# Exploring a minibinder for an Aquimarina lipoprotein

The target is a lipoprotein from Aquimarina, possibly a single domain of it.

Target sequence: MIDLRIKTKNTPLVILIFFLISLGCKNNQEKSSYLKTFYVKNPKVNERNVGKIIFDSELDTIKTGEKDLKSTTLFLGKFKSIHTIKELEQMHQSLDTFGFIEKRNDTIYFDYEFDKLGTFYLDGYIEEKVFLDNYYKNGKSRLITNQIKISKKVKVIEK

Starting minibinder: SSGNVEVKPEDIDALSDEQKEALEEILREVARESGLPVIVRIVKRSGDLFFLGFTVAGRRITLSEFIPDPAEYHERIVEIIARALVFVERLLQ

Predicted structure:
């Protein structure tokens, strides 16, 4: 399952290692950025809001058949500080998970609401997964994962 | 993993009584076949976006769908929920 570590958008050094076998390092990292927009308005306390994230999918070009699965998921929490993906993976029970019923590879909508005034972070990550059924000759499946760190500071004000 | 099903309509203005009964039947069937407890937490709208929230295996999952015609939303809500539950089941395997 070596493909699980091919790329991360949050790790430019990893991208440099895999894409630049000859040389040509560095500046191509900004062209491989997949997060375009994290659209959030500052909420009023106890007011539900809708936000969106627009990104370029790394795994969208992978061909899939009838028994295969593609998914794009947002794991999102409301915190006083920013966490790493590794920390967030250890606290999935404290996160909200967002997705789209029909396949979409570039935009995730989410909702949020705060019950306290103050400054917070909408902090999380996007996870793209492709499951390829019976991919290997021995009948085993292949799972390919890409993760994109996201965070946005918000200020919760009075109604 | 006992296959328990609980529906908690926290935003009930999105569902009729008939739709709630259909949803409970679908959730019961999915829970029985998957062996996972499923709890529907919210069904909400925001303009053309329809949000459908679940609690599955202790995790909060919310899926969205564009439904620009309100009449289509009310007529198709059970089908949309059924598709969402299949997506959630496969996401967690």
């Amino acid at each position: 399952m070596i493909d699980l570590r091919i790329k991360t958008k949050n790790t430019p050094l990893v991208i440099l290692i895999f894409f630049l076998i000859s040389l040509g390092c560095k500046n191509n990292q900004e062209k491989s950025s997949y997060l375009k927009t994290f659209y959030v308005k500052n909420p009023k306390v106890n007011e539900r809001n809708v936000g969106k994230i627009i990104f370029d999918s790394e795994l969208d070009t992978i061909k899939t058949g009838e028994k295969d699965l593609k998914s794009t998921t947002l794991f999102l929490g409301k915190f006083k500080s920013i966490h790493t993906i590794k920390e967030l993976e250890q606290m999935h029970q404290s996160l909200d998970t967002f997705g789209f019923i029909e396949k979409r590879n570039d935009t995730i909508y989410f909702d949020y609401e705060f019950d306290k005034l103050g400054t917070f972070y909408l902090d999380g990550y996007i996870e793209e997964k492709v499951f390829l059924d019976n991919y290997y000759k021995n009948g085993k499946s292949r799972l390919i994962t890409n993760q994109i760190k996201i965070s946005k500071k918000v200020k919760v004000i009075e109604k | 993993s006992s296959g328990n099903v609980e529906v908690k309509p926290e935003d009930i203005d999105a569902l009729s009584d008939e739709q709630k009964e259909a949803l409970e039947e679908i959730l019961r069937e999915v829970a029985r076949e998957s062996g996972l407890p499923v709890i529907v937490r919210i069904v909400k709208r925001s303009g053309d976006l329809f949000f459908l929230g679940f609690t599955v295996a202790g995790r909060r999952i919310t899926l969205s769908e564009f439904i620009p015609d309100p009449a289509e939303y009310h007529e198709r809500i059970v089908e949309i929920i059924a598709r969402a539950l299949v997506f959630v089941e496969r996401l967690l395997q």

All structures and binding effects here are predicted by computation, not measured in a laboratory.

## Round 1: F51->P/T55->I/E65->D

Q: Binder F51 packs against target V50, Y109 and F110, binder T55 has no steady contact, and binder E65 lies near the like-charged target E102. What does replacing all three do?

A: Computed binding goes down sharply, and no reliable complex emerges. Proline removes an aromatic ring and suits strands poorly, making it a plausible but unproven cause. The starting design remains the current lead.

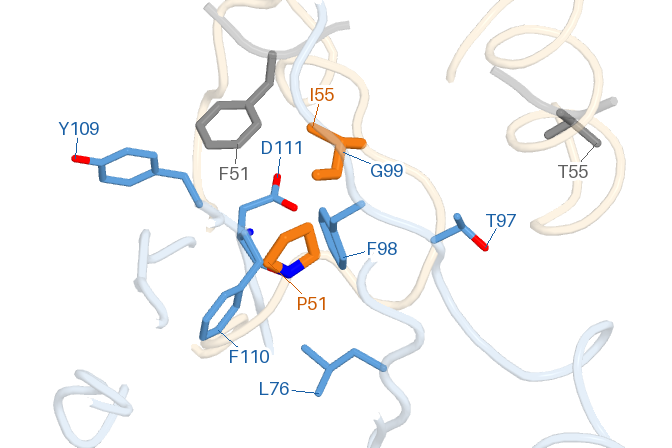
F51->P/T55->I overlaid on the earlier pose near target Y109 and F110, with old side chains gray, new ones orange and target residues blue. Dashes in these pictures mark polar contacts in a single prediction; some don't hold up in repeat predictions, and the text doesn't count them.

## Round 2: E65->M

Q: Binder E65, on strand 4, rests against target E102, acid beside acid. How does methionine fare?

A: The variant is predicted to bind more tightly and becomes the current lead. M65 packs against target I101. In the shifted pose, binder F66 gains a backbone hydrogen bond to target E102, while binder R83 loses its salt bridge there. Trading repulsion for hydrophobic contact probably helps.

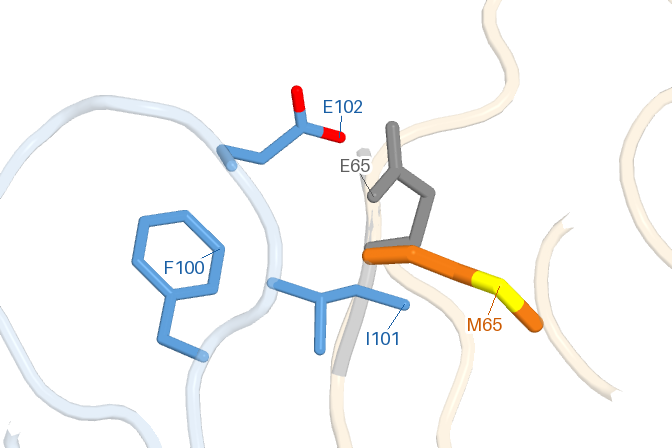
E65->M beside target F100, I101 and E102.

## Round 3: A57->G/L63->A/F66->H

Q: Binder A57 grazes target Q93, binder L63 lies against target G99 and I101, and binder F66 contacts target F100, E102 and Y109. What follows from three smaller side chains?

A: This is expected to be a much weaker binder, with no dependable pose, and it is dropped. Lost hydrophobic packing at 63 and 66 may be responsible.

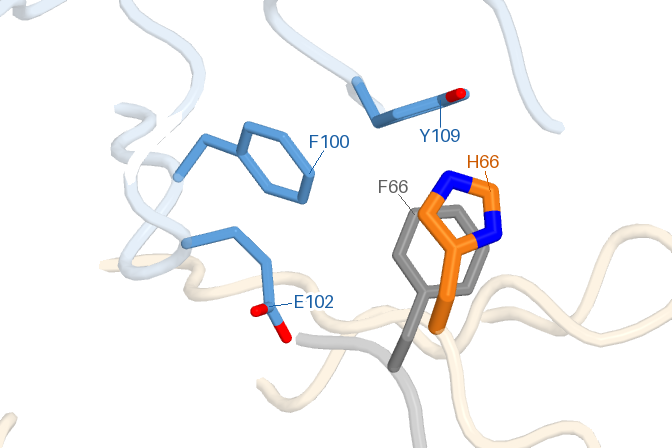
F66->H overlaid on the earlier pose near target F100, E102 and Y109.

## Round 4: L63->A/M65->E/L91->F

Q: Binder L63 and M65 both touch target I101, and binder L91, on helix 2, meets target F75. What do these replacements bring?

A: Computed binding falls steeply, leaving the pose uncertain and the current lead unchanged. Restoring the acid at 65 undoes round 2, and L63->A recurs from round 3, though neither is isolated here.

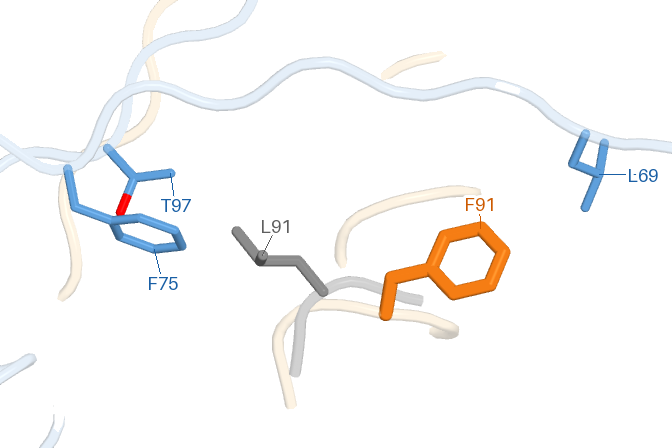
L91->F overlaid on the earlier pose near target L69, F75 and T97.

## Round 5: I61->V

Q: Binder I61, on strand 4, only brushes target T97. Does one carbon matter?

A: Predicted binding is about the same, so I61 stays. Valine brushes T97 too, suggesting that either branched, strand-friendly residue serves.

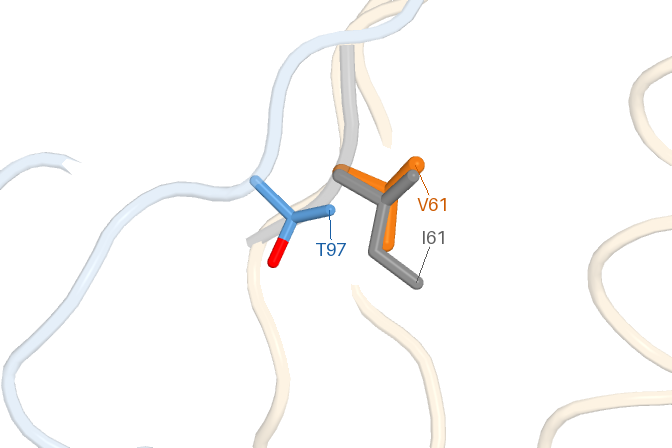
I61->V beside target T97.

## Round 6: F66->Y

Q: Binder F66 packs against target F100, E102 and Y109. What does adding a hydroxyl do?

A: Computed binding hardly moves, and F66 is retained. Tyrosine keeps those contacts and adds a hydrogen bond to target Y109. The shared ring seems to matter more than the extra bond.

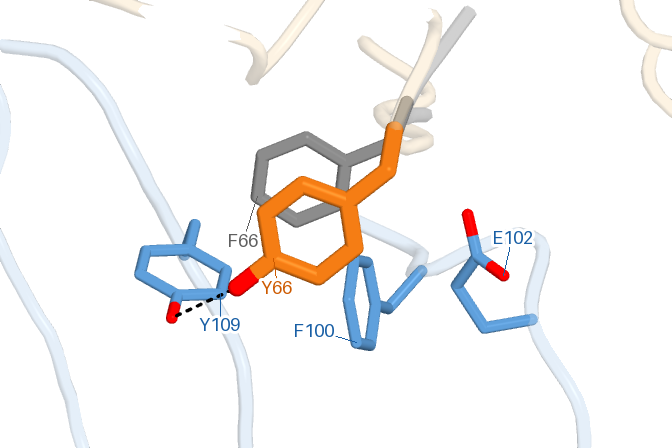
F66->Y near target F100, E102 and Y109, with the old binder overlaid on the new pose.

## Round 7: S64->Y/F66->R/I80->W

Q: Binder S64 pairs its backbone with target G99 and I101, binder F66 lies against target F100, E102 and Y109, and binder I80 touches target I101. How do larger residues fare?

A: The variant is predicted to bind more weakly and is set aside. Y64 reaches target F100, T107, I108 and Y109 but loses the backbone bond to I101. R66 keeps only target Y109, and W80 has no steady partner. The new contacts apparently cannot offset the poorer strand pairing and lost packing.

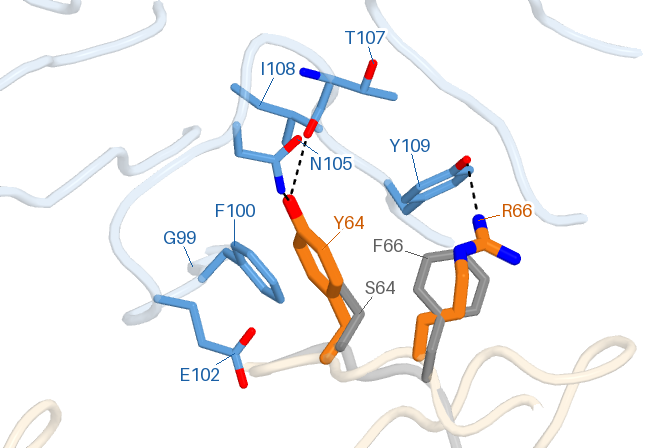
S64->Y/F66->R near target G99, F100, I108 and Y109.

## Round 8: R41->K/L49->Q/S64->L

Q: Binder R41 sits near the like-charged target R48, binder L49 packs against target Y109, and binder S64 bonds to the target backbone. What happens when all three change?

A: Computed binding drops heavily, with no trustworthy pose, so the current lead stands. Leucine may crowd the paired strands, and polar glutamine may suit target Y109 less well.

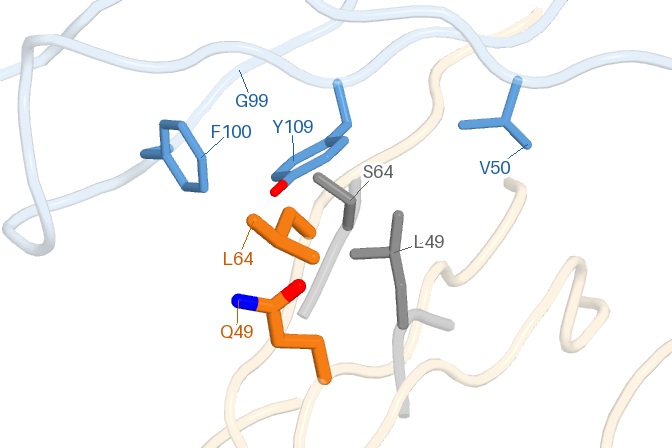
S64->L/L49->Q near target V50, G99, F100 and Y109.

## Round 9: K44->V/A57->K/I80->G

Q: Binder K44 has no steady partner in the current lead, binder A57 grazes target Q93, and binder I80 packs against target I101. What is the combined effect?

A: A stronger binder is expected, and all three replacements carry forward. V44 packs against target R48, while K57 and G80 make only glancing contact. As the pose shifts, binder S64 settles against target F100. Removing a positive charge near R48 may help, but the credit cannot be assigned.

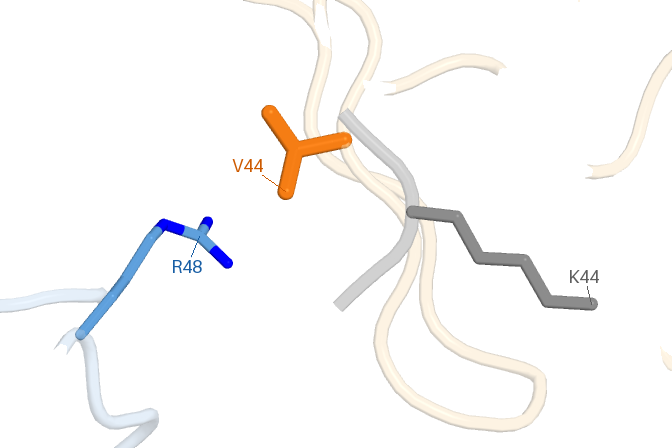
K44->V beside target R48, with the old binder overlaid on the new pose.

## Round 10: I26->D/S46->D/L63->F

Q: Binder I26 has no steady contact, binder S46 skims target V50, and binder L63 meets target G99 and I101. What do two acids and a ring do?

A: Computed binding goes up, making this the current lead. Neither aspartate holds a steady contact, while F63 keeps leucine's partners. Its broad ring may cover the target strand better, although three residues changed together.

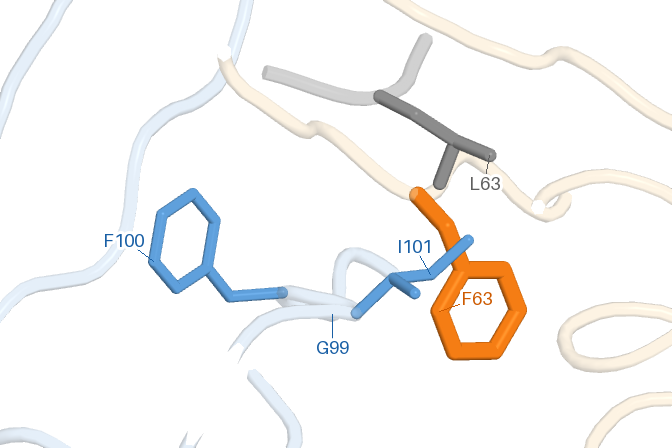
L63->F against target G99, F100 and I101.

## Round 11: F63->L/S64->T/Q93->Y

Q: Binder F63 and S64 lie along target G99 to I101, and binder Q93 grazes target F19. How does this trio fare?

A: It is predicted to bind more weakly and is not kept. L63 retains its partners, and binder Y93 finds none. T64 touches target Y109 but loses F100 and the backbone bond to I101, so disturbed strand pairing may contribute.

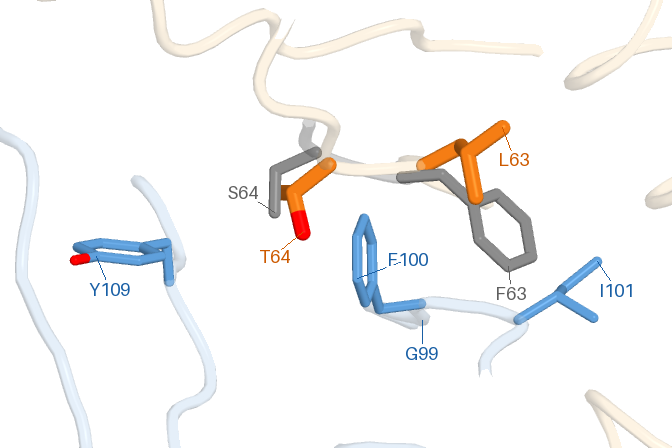
S64->T/F63->L near target G99, F100, I101 and Y109.

## Round 12: P9->L

Q: Binder P9, on strand 1, makes no steady target contact. What does leucine do there?

A: Computed binding goes up, and L9 joins the current lead. The pose shifts, but leucine has no steady target contact either, so the contacts do not explain the gain.

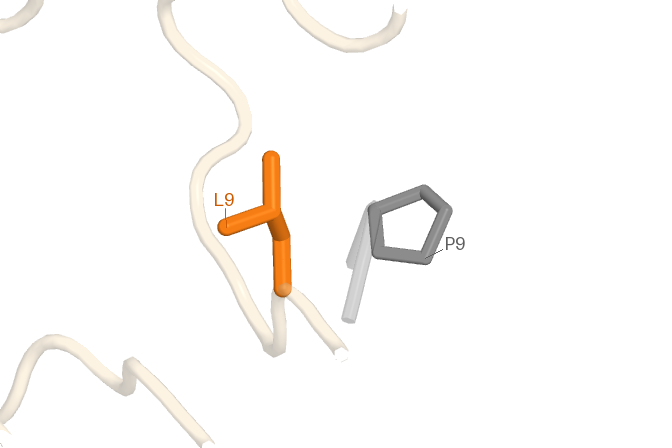
P9->L with the old binder overlaid on the new pose and no target residue close enough to draw.

## Round 13: V40->T/F51->L/R83->I

Q: Binder V40 has no steady partner, binder F51 contacts target V50, Y109, F110 and D111, and binder R83 grazes target I101. What do these replacements yield?

A: A weaker binder is expected, and the current lead holds. T40 gains no partner and I83 packs against target I101, but L51 retains only target D111. Losing the ring's hydrophobic contacts is the likeliest cost.

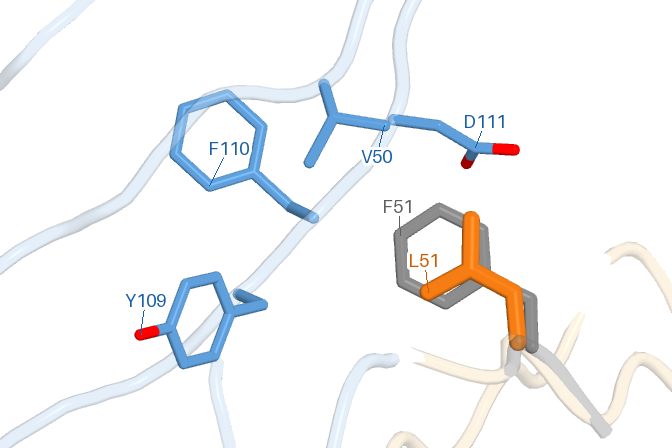
F51->L near target V50, Y109, F110 and D111.

## Round 14: S64->K

Q: Binder S64 pairs with target G99 and I101 and rests against target F100. What does lysine do here?

A: The variant is predicted to bind far more weakly, without a credible pose, so serine stays. This single replacement suggests a tight site, consistent with the predicted losses in every variant carrying a larger residue at 64.

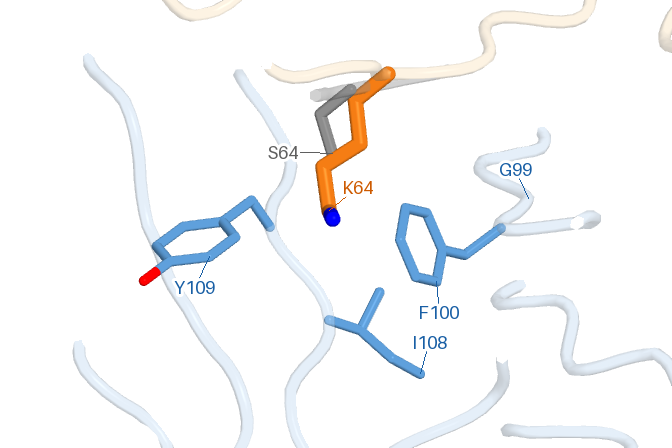
S64->K near target G99, F100, I108 and Y109.

## Round 15: R41->L/R83->I/F87->K

Q: Binder R41 and F87 lack steady contacts, and binder R83 just reaches target I101. How does this combination fare?

A: Computed binding rises, and all three enter the current lead. I83 and binder L52 now pack against target I101, K87 grazes target F100 and I101, and L41 has no steady partner. Fuller hydrophobic cover of I101 may explain the gain, though R83->I also appeared in round 13 and is never isolated.

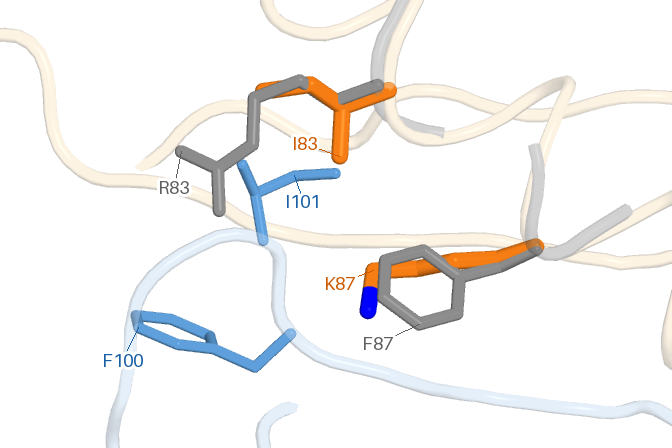
R83->I/F87->K near target F100 and I101.

## Round 16: F63->L

Q: Binder F63 now packs against target G99, F100 and I101. What does leucine alone do?

A: Computed binding goes down, so F63 remains. L63 misses target F100, as does binder S64, and binder L52 loses target I101. The ring appears to support the surrounding packing, which fits rounds 10 and 11.

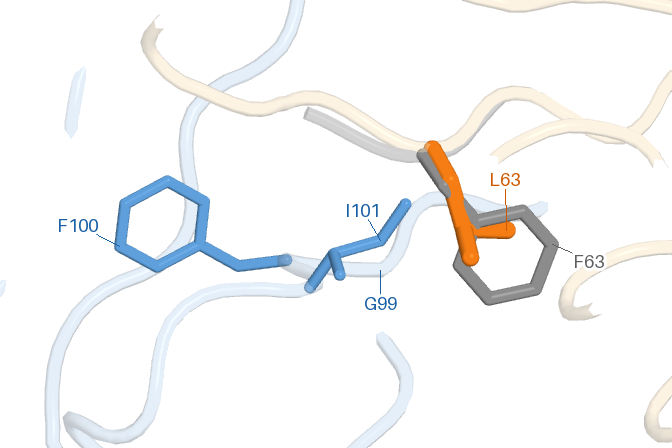
F63->L against target G99, F100 and I101.

## Round 17: K57->G

Q: Binder K57, in a loop, lightly touches target Q93. Does its side chain matter?

A: Predicted binding is essentially unchanged, and K57 stays. Glycine makes the same glancing contact, so lysine probably contributes little.

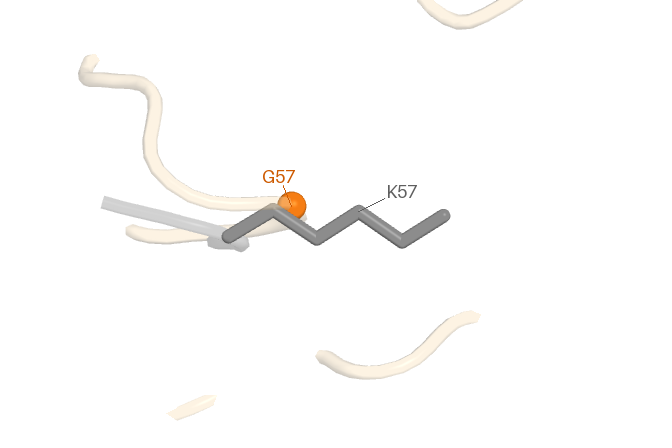
K57->G, with no target residue close enough to draw.

## What the predictions favor

The best design comes from round 15. It is predicted to bind far more tightly than the start, with a confidently modelled interface.

Final sequence: SSGNVEVKLEDIDALSDEQKEALEEDLREVARESGLPVIVLIVVRDGDLFFLGFTVKGRRITFSMFIPDPAEYHERIVEGIAIALVKVERLLQ

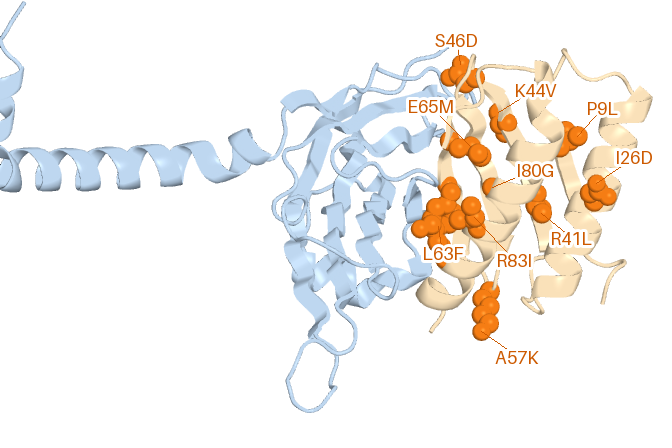
The final complex, with the target pale blue, the binder pale orange and side chains that differ from the start as orange spheres.

The predictions favor a binder strand whose R60, T62 and S64 form backbone hydrogen bonds with target T97, G99 and I101. Along it, they prefer phenylalanine at 63, small serine at 64 and hydrophobic methionine at 65. Binder L52 and I83 add cover over target I101.

Aromatic residues appear to suit binder 51, against target V50, Y109 and F110, and binder 66, against target F100 and Y109. Binder R60 forms salt bridges with target D96 and D111, and binder R76 with target E102, though neither arginine was varied. Binder 57 and 61 tolerate the replacements tried singly.

The predictions argue against larger residues at binder 64, smaller ones at 63 and an acid at 65 beside target E102. Less certainly, since other replacements came with them, they also disfavor giving up the ring at 51 or the six-membered ring at 66.